# Shaping a nanobody against HypC

The starting design is a 125-residue nanobody modelled against HypC, a hydrogenase maturation protein from Mycobacteriaceae.

Target sequence: MCLGIPGQVVHMLEGYGDQLALVDVAGEHRKVNVGMLPEETFAPGDWVIIHMGFVVEKTDKAGADAAMEGLELMGRGRDIELSP

Starting nanobody: QVQLVETGGGLVQAGGSLRLSCAASGRTISNYAIAWFRQAPGTEREFVALINSIGITLYADSVKGRFVISRDNDKNMAYLQMNSLKSEDTAIYYCGAFEDTGDWDGVEEKYIDYWGQGTQVTVSS

Co-folded model of the target and the binder:
Amino acid sequence: MCLGIPGQVVHMLEGYGDQLALVDVAGEHRKVNVGMLPEETFAPGDWVIIHMGFVVEKTDKAGADAAMEGLELMGRGRDIELSP
Amino acid sequence: QVQLVETGGGLVQAGGSLRLSCAASGRTISNYAIAWFRQAPGTEREFVALINSIGITLYADSVKGRFVISRDNDKNMAYLQMNSLKSEDTAIYYCGAFEDTGDWDGVEEKYIDYWGQGTQVTVSS
């Protein structure tokens, strides 16, 4: 499964054919392409899952938290390296 | 360092077509996004189209449906096919490149790392 990174929509960007949104990802604003979900609308505060610069899913806070937890678990599931 | 050279500009009648080429040298463009911008006299350089390193495209509202951006990494080239040209499309067209890290920052000229010198496109009525 490809990694999905959670983010929260800040606003749509004008002038790009409704293809770009500004999204807050872990406190950093990024431009993200929403063109894979052409039937969706995106408003400030909406939660999204991002893969390779695209929104691949519209979700809610619980779904975003689950995605973040899943990313943390995948990192732990490869190897266990204990700090001294 | 990436060096970029645009070709294919010229004079064309309204409703006509032109194909611009952006030839890259110095490095392969396989990890770069390529963007076209244009600048008419007395205006700021404006975004036209972008193609990322895996071939996904993005267009400005003003050209969507009329222009097609493409790339050929084996030839280290990018292209802009311009159809249904209007007098408003008259400008110097620039190709630009930036490293593709999975973002869309290159829709703004300040995030472009390398620029060509430009090619003039003039659309007459």
């Amino acid at each position: 499964m490809c990694l999905g990174i959670p983010g929260q929509v800040v606003h749509m960007l004008e002038g790009y054919g409704d293809q770009l949104a500004l999204v807050d990802v872990a406190g950093e604003h990024r431009k993200v392409n929403v063109g894979m979900l052409p039937e969706e609308t995106f408003a400030p505060g909406d939660w999204v899952i991002i893969h390779m610069g695209f929104v691949v899913e519209k979700t809610d806070k619980a779904g975003a938290d689950a995605a973040m937890e899943g990313l943390e678990l995948m990192g732990r599931g490869r190897d266990i390296e204990l700090s001294p | 360092q990436v060096q970029l050279v645009e070709t294919g500009g010229g004079l064309v009648q309204a409703g006509g077509s032109l194909r611009l080429s952006c030839a890259a040298s110095g490095r392969t463009i396989s990890n770069y996004a390529i963007a076209w911008f244009r600048q008419a006299p007395g205006t700021e350089r404006e975004f036209v189209a972008l193609i990322n390193s895996i071939g996904i495209t993005l267009y400005a509202d003003s050209v969507k449906g009329r222009f097609v951006i493409s790339r050929d990494n084996d030839k280290n080239m990018a292209y802009l096919q311009m159809n249904s040209l209007k007098s408003e499309d008259t400008a110097i067209y620039y190709c630009g490149a930036f490293e593709d890290t999975g973002d869309w920052d290159g829709v703004e000229e300040k995030y472009i790392d390398y620029w060509g010198q430009g090619t003039q496109v003039t659309v007459s009525s």

Numbering runs sequentially along each chain, not by an antibody scheme, and replacements are always in the binder. All structures and outcomes here are computed, not measured in experiments.

The binder's CDR3 lays W104 across target L20, K31, V32, N33, G53 and F54, with a hydrogen bond to the G53 backbone. Beside it, V107 packs against the target, and D105 and E108 form salt bridges with target K31. CDR2 contributes I56 and L58. In the framework, F47 rests on target Y16, and D61 hydrogen-bonds to the backbone of target G15 and G17.

## 1. What happens with I56->V, D103->Q and V107->L?

I56 touches target F54, V107 touches target Y16, L20 and K31, and D103 has no steady partner. Predicted affinity is lower than at the start. No reliable pose emerges, so the cause is uncertain, though leucine may fit valine's space poorly.

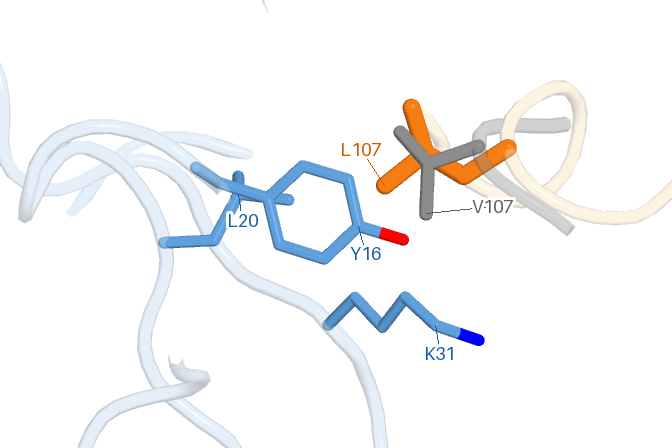
V107->L beside target Y16, L20 and K31, with the old side chain gray, the new one orange and the target blue. Dashes in these pictures mark polar contacts in a single prediction; a bond that most other predictions lack is treated as absent in the text.

## 2. How do L58->T, Y59->R and Y111->Q fare?

In CDR2, L58 lies against target Y16, Q19 and L20, while Y59 only grazes that region. Y111, in CDR3, makes no lasting contact. The variant is far less likely to bind, by the model, and cannot be placed confidently. Small, polar threonine may cover leucine's hydrophobic patch poorly.

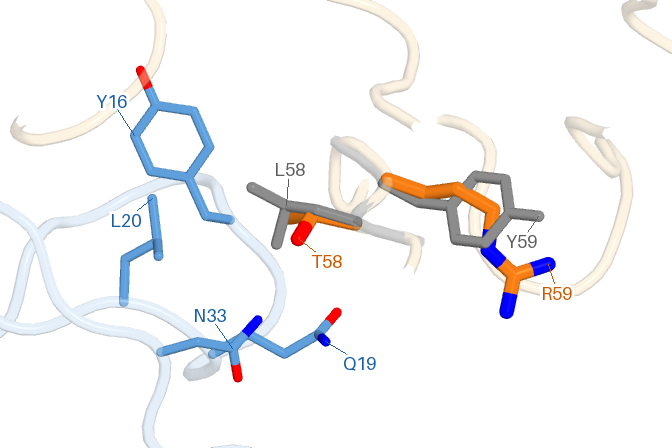
L58->T and Y59->R with target Y16, Q19, L20 and N33.

## 3. What about I54->T, G102->L and Y111->L?

CDR3's G102 brushes target M52 and G53; the binder's I54 and Y111 have no steady contacts. Predicted affinity is much lower, and the pose is uncertain. Leucine might disturb the loop at 102, but the original contacts offer little explanation.

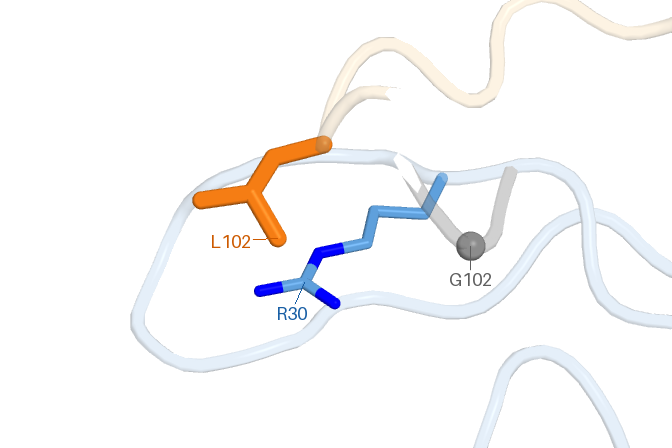
G102->L near target R30.

## 4. What follows from I54->V and D105->V?

The binder's I54 has no stable partner, whereas D105 pairs with target K31. By the model, this variant is less likely to bind. Neither valine holds a contact, so the likely cost is giving up a polar interaction with K31 for nothing in return.

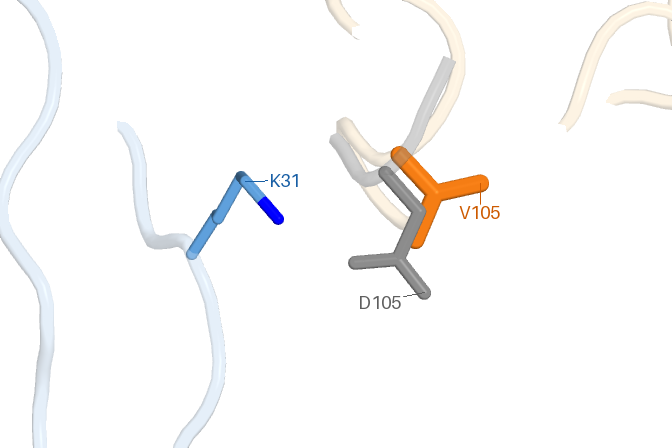
D105->V with target K31.

## 5. How does G102->Q do alongside V107->L?

G102 skims target M52 and G53, and V107 sits among target Y16, L20 and K31. The pair gives a far lower predicted affinity and no dependable pose. Leucine at 107 recurs from variant 1, making it a suspect, though it is never tested alone.

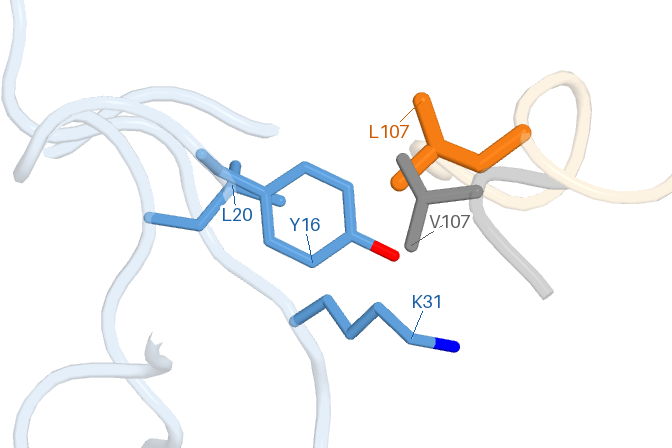
V107->L among target Y16, L20 and K31.

## 6. What do Y59->S, W104->V and V107->Y bring?

Y59 lies at the interface's edge, while W104 and V107 both press on target L20 and K31. Binding is much less likely, by the model, which settles on no pose. Valine can neither cover tryptophan's broad footprint nor donate its side-chain hydrogen bond, and tyrosine may crowd position 107.

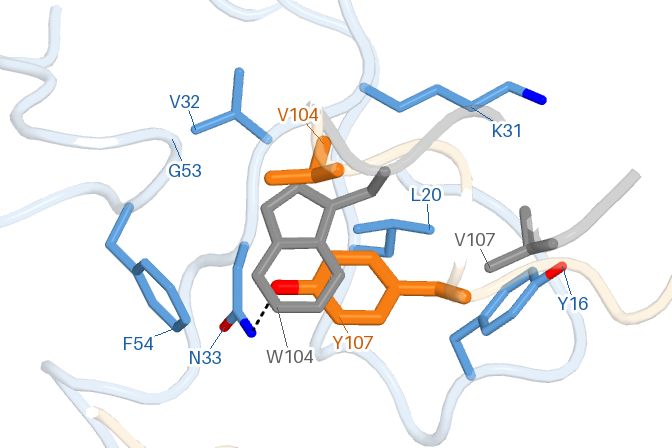
W104->V and V107->Y with target Y16, L20, K31 and F54.

## 7. What is the effect of I54->H and W104->F?

The binder's I54 has no regular contact; W104 spans the target's strands and bonds to its G53 backbone. Predicted affinity ends up far lower, with no trustworthy pose. Phenylalanine is smaller and lacks the indole NH, so aromatic character alone is probably insufficient.

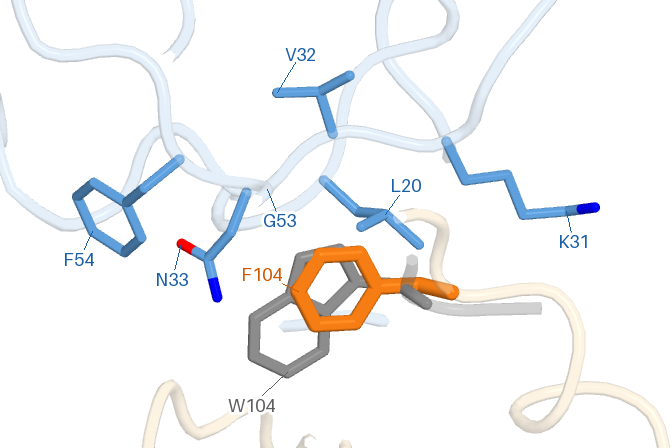
W104->F facing target L20, K31, G53 and F54.

## 8. Where do T57->S, G102->N and Y111->H lead?

CDR2's T57 grazes target Q19, G102 grazes target M52 and G53, and Y111 has no steady partner. Predicted affinity is about unchanged, so the starting design stays. N102 packs on M52 and forms a backbone hydrogen bond with G53, while S57 and H111 behave like their predecessors. The added contacts bring no evident net gain.

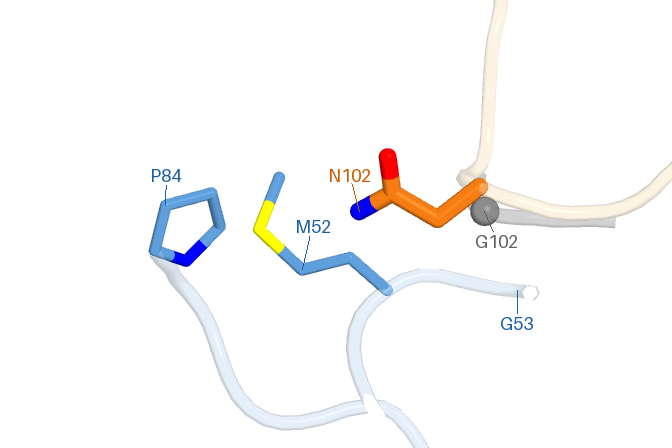
G102->N with target M52, G53 and P84.

## 9. What comes of T101->S, E108->D and Y111->K?

Of these CDR3 residues, only E108 engages the target steadily, through packing and a salt bridge at its K31. The variant is less likely to bind, by the model. None of the new residues keeps a contact, and W104 also loses its packing on K31, although binder D61 gains a hydrogen bond to target G15. Aspartate retains the charge but seems too short.

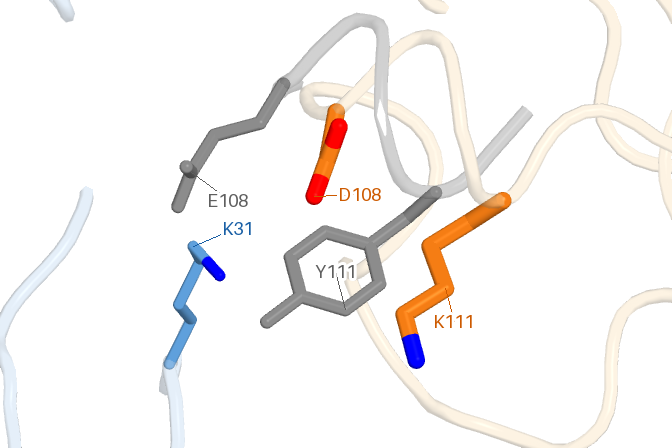
E108->D and Y111->K, with target K31.

## 10. How does the design take I56->T, Y59->F and Y111->F?

I56 rests on target F54, Y59 skims target G15, Y16, G17 and Q19, and Y111 lacks a stable contact. Predicted affinity stays much the same, and nothing is carried forward. T56, branched like isoleucine, still meets F54, and the phenylalanines mirror the tyrosines, whose hydroxyls appear dispensable.

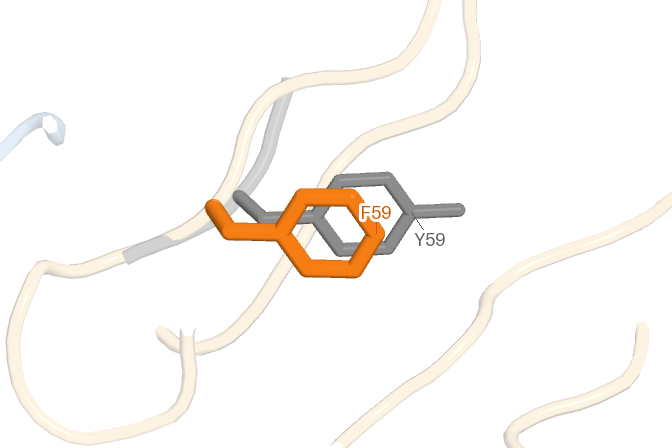
Close-up of Y59->F, with no target residue near enough to draw.

## 11. And L58->N, Y59->F and Y111->V?

L58 covers target Y16, Q19 and L20; Y59 touches only lightly and Y111 not steadily. By the model, binding is far less likely, and no convincing pose appears. Since Y59->F is tolerated in variant 10, polar asparagine on a largely hydrophobic patch is the likelier cause.

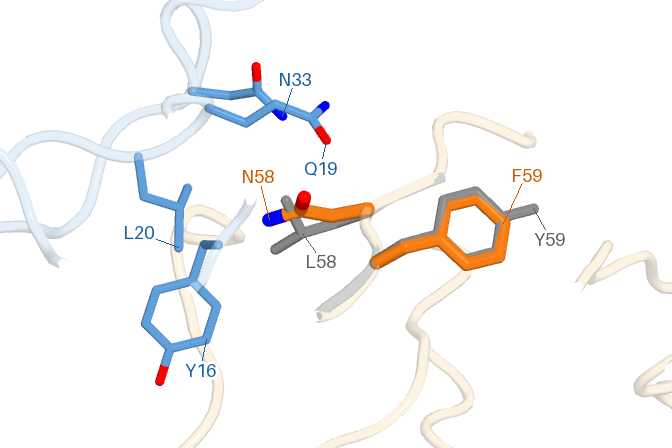
L58->N and Y59->F with target Y16, Q19, L20 and N33.

## 12. What results from W104->Q, V107->R and Y111->W?

W104 and V107 share target L20 and K31, while Y111 has no fixed partner. Much lower predicted affinity follows, without a reliable pose. Two hydrophobic side chains become polar, and arginine may also repel K31.

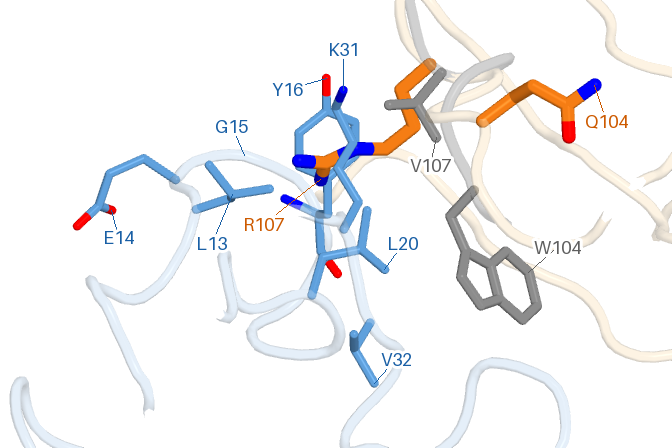
W104->Q and V107->R near target Y16, L20, K31 and V32.

## 13. What do A33->N, I34->M and I56->L do?

CDR1's A33 and I34 make no steady contact, and I56 leans on target F54. Predicted affinity is lower and the pose unresolved. Leucine's different branching or methionine's effect on the nanobody's own packing could matter, but the contacts cannot decide.

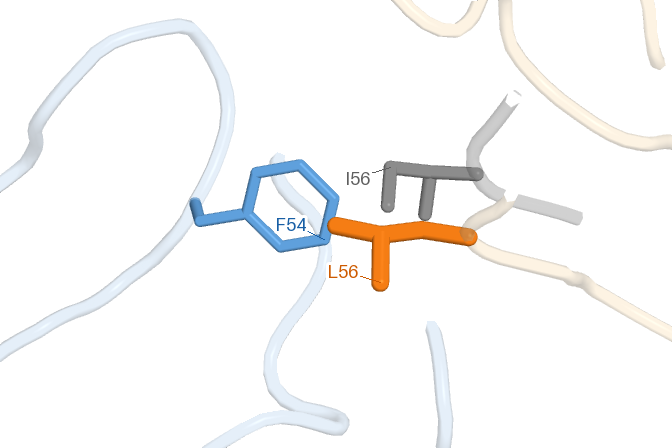
I56->L beside target F54.

## 14. How does G102->Q do alongside D105->Q?

G102 lightly meets target M52 and G53, and D105 has its salt bridge to target K31. This variant is more likely to bind, by the model, and becomes the best design so far. Q102 has no steady contact, while Q105 packs on K31 and hydrogen-bonds to its backbone. That suggests a longer polar residue serves better than a negative charge here, though neither replacement is isolated. It also strengthens the case against V107->L in variant 5.

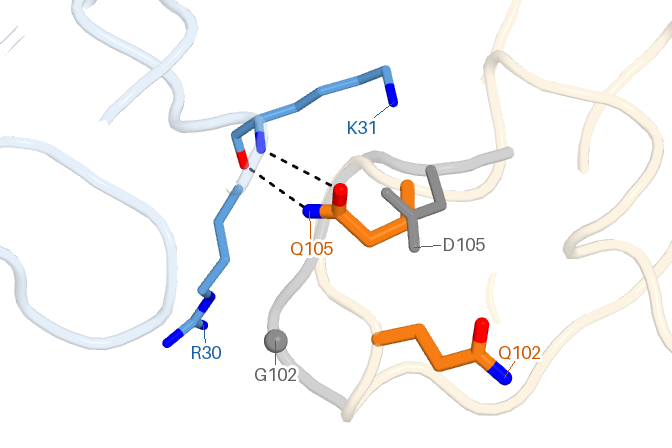
D105->Q and G102->Q with target R30 and K31.

## 15. What happens on adding D103->T and V107->F?

In the best design so far, D103 forms a salt bridge with target R30 and packs on target G53. V107 still meets target Y16, L20 and K31. Predicted affinity is far lower, with no settled pose. The ring may overfill valine's space, and threonine cannot keep the salt bridge.

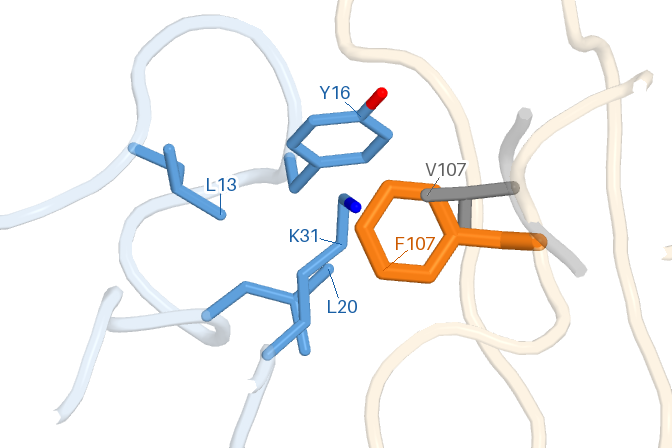
V107->F among target L13, Y16, L20 and K31.

## 16. What about L58->M with D103->S?

L58 contacts target Y16, Q19 and L20, and D103 contacts target R30 and G53. The variant is much less likely to bind, by the model. M58 keeps Y16 and L20 but loses Q19, and short S103 holds nothing steadily. Both losses may contribute.

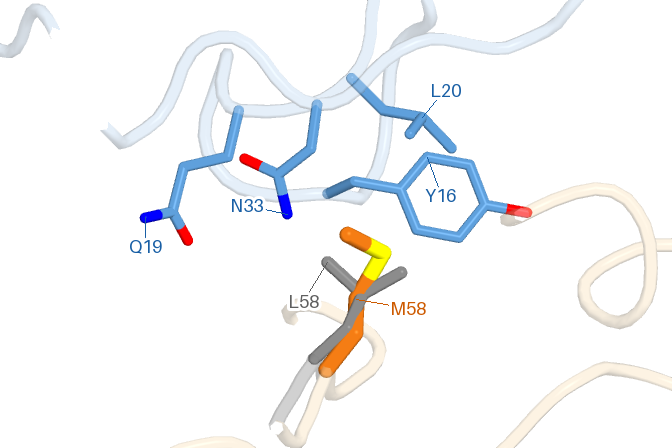
L58->M with target Y16, Q19, L20 and N33.

## 17. How do L58->V, T101->D and V107->N turn out?

L58 and V107 both pack on target Y16 and L20; T101 has no steady contact. Predicted affinity comes out much lower, and the binder finds no clear position. Shrinking one residue and making the other polar probably weakens their shared hydrophobic patch.

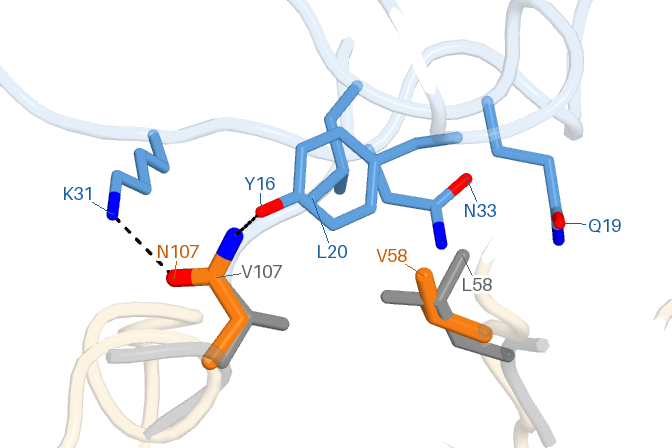
L58->V and V107->N with target Y16, Q19, L20 and K31.

## 18. What follows from A33->N, Y59->E and D103->Q?

The binder's A33 has no steady partner, Y59 grazes target G15, Y16 and G17, and D103 engages target R30 and G53. Predicted affinity is higher, and all three replacements are kept. Binder N33 makes no lasting contact, and E59 only brushes G15 and Y16. Q103 gives up the salt bridge but packs on target M52 as well as G53. Its longer reach may help, though credit cannot be assigned: D103->Q and A33->N also appear in variants 1 and 13, which do worse.

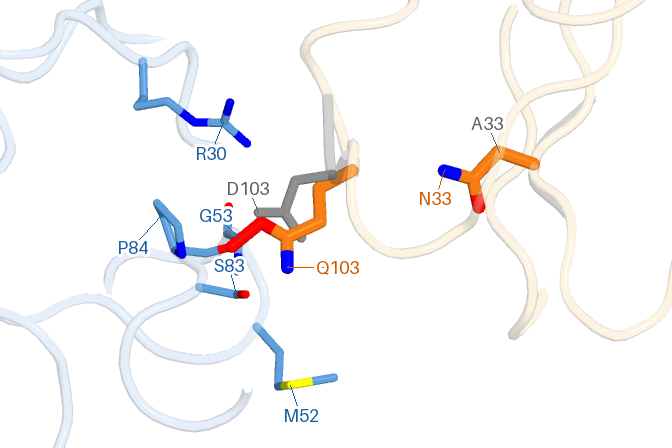
D103->Q and A33->N with target R30, M52 and G53.

## What does HypC want from a binder?

The best design overall is variant 18, carrying A33->N, Y59->E, G102->Q, D103->Q and D105->Q. Its predicted affinity is far higher than at the start, with moderate confidence in the modelled interface.

Final nanobody: QVQLVETGGGLVQAGGSLRLSCAASGRTISNYNIAWFRQAPGTEREFVALINSIGITLEADSVKGRFVISRDNDKNMAYLQMNSLKSEDTAIYYCGAFEDTQQWQGVEEKYIDYWGQGTQVTVSS

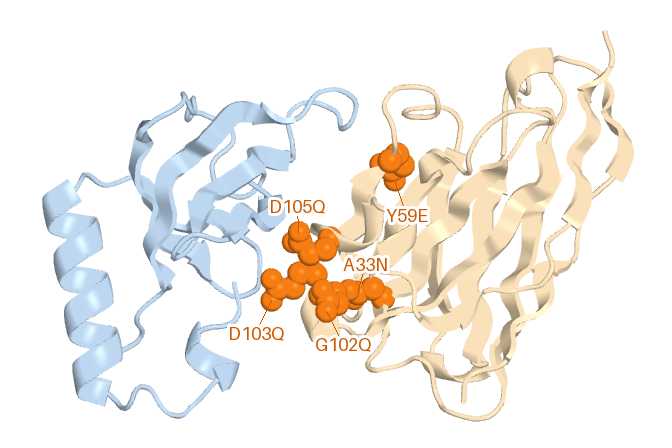
The final complex, with the target pale blue, the binder pale orange and the changed side chains as orange spheres.

The predictions favor a hydrophobic centre: tryptophan at 104, spanning the target's strands and bonding to its G53 backbone, with leucine at 58 and compact valine at 107 on target Y16 and L20. Every variant that replaces one of these does worse, although always alongside other changes.

Around that centre, they favor polar side chains with reach: glutamate at 108 for target K31, glutamine at 105 for target R30 and K31, and glutamine at 103 for target M52 and G53. Isoleucine at 56, or perhaps threonine, suits target F54. The framework contacts go untested: F47 on target Y16, D61 on the neighbouring loop backbone, and K64, which hydrogen-bonds to target Q19 in the final model.

Positions 59 and 102 accept some variety, and 111 makes no steady contact in any reliable pose. The predictions argue against shrinking 104, changing the shape or polarity of 58 or 107, and leaving 103, 105 or 108 without a partner on the target.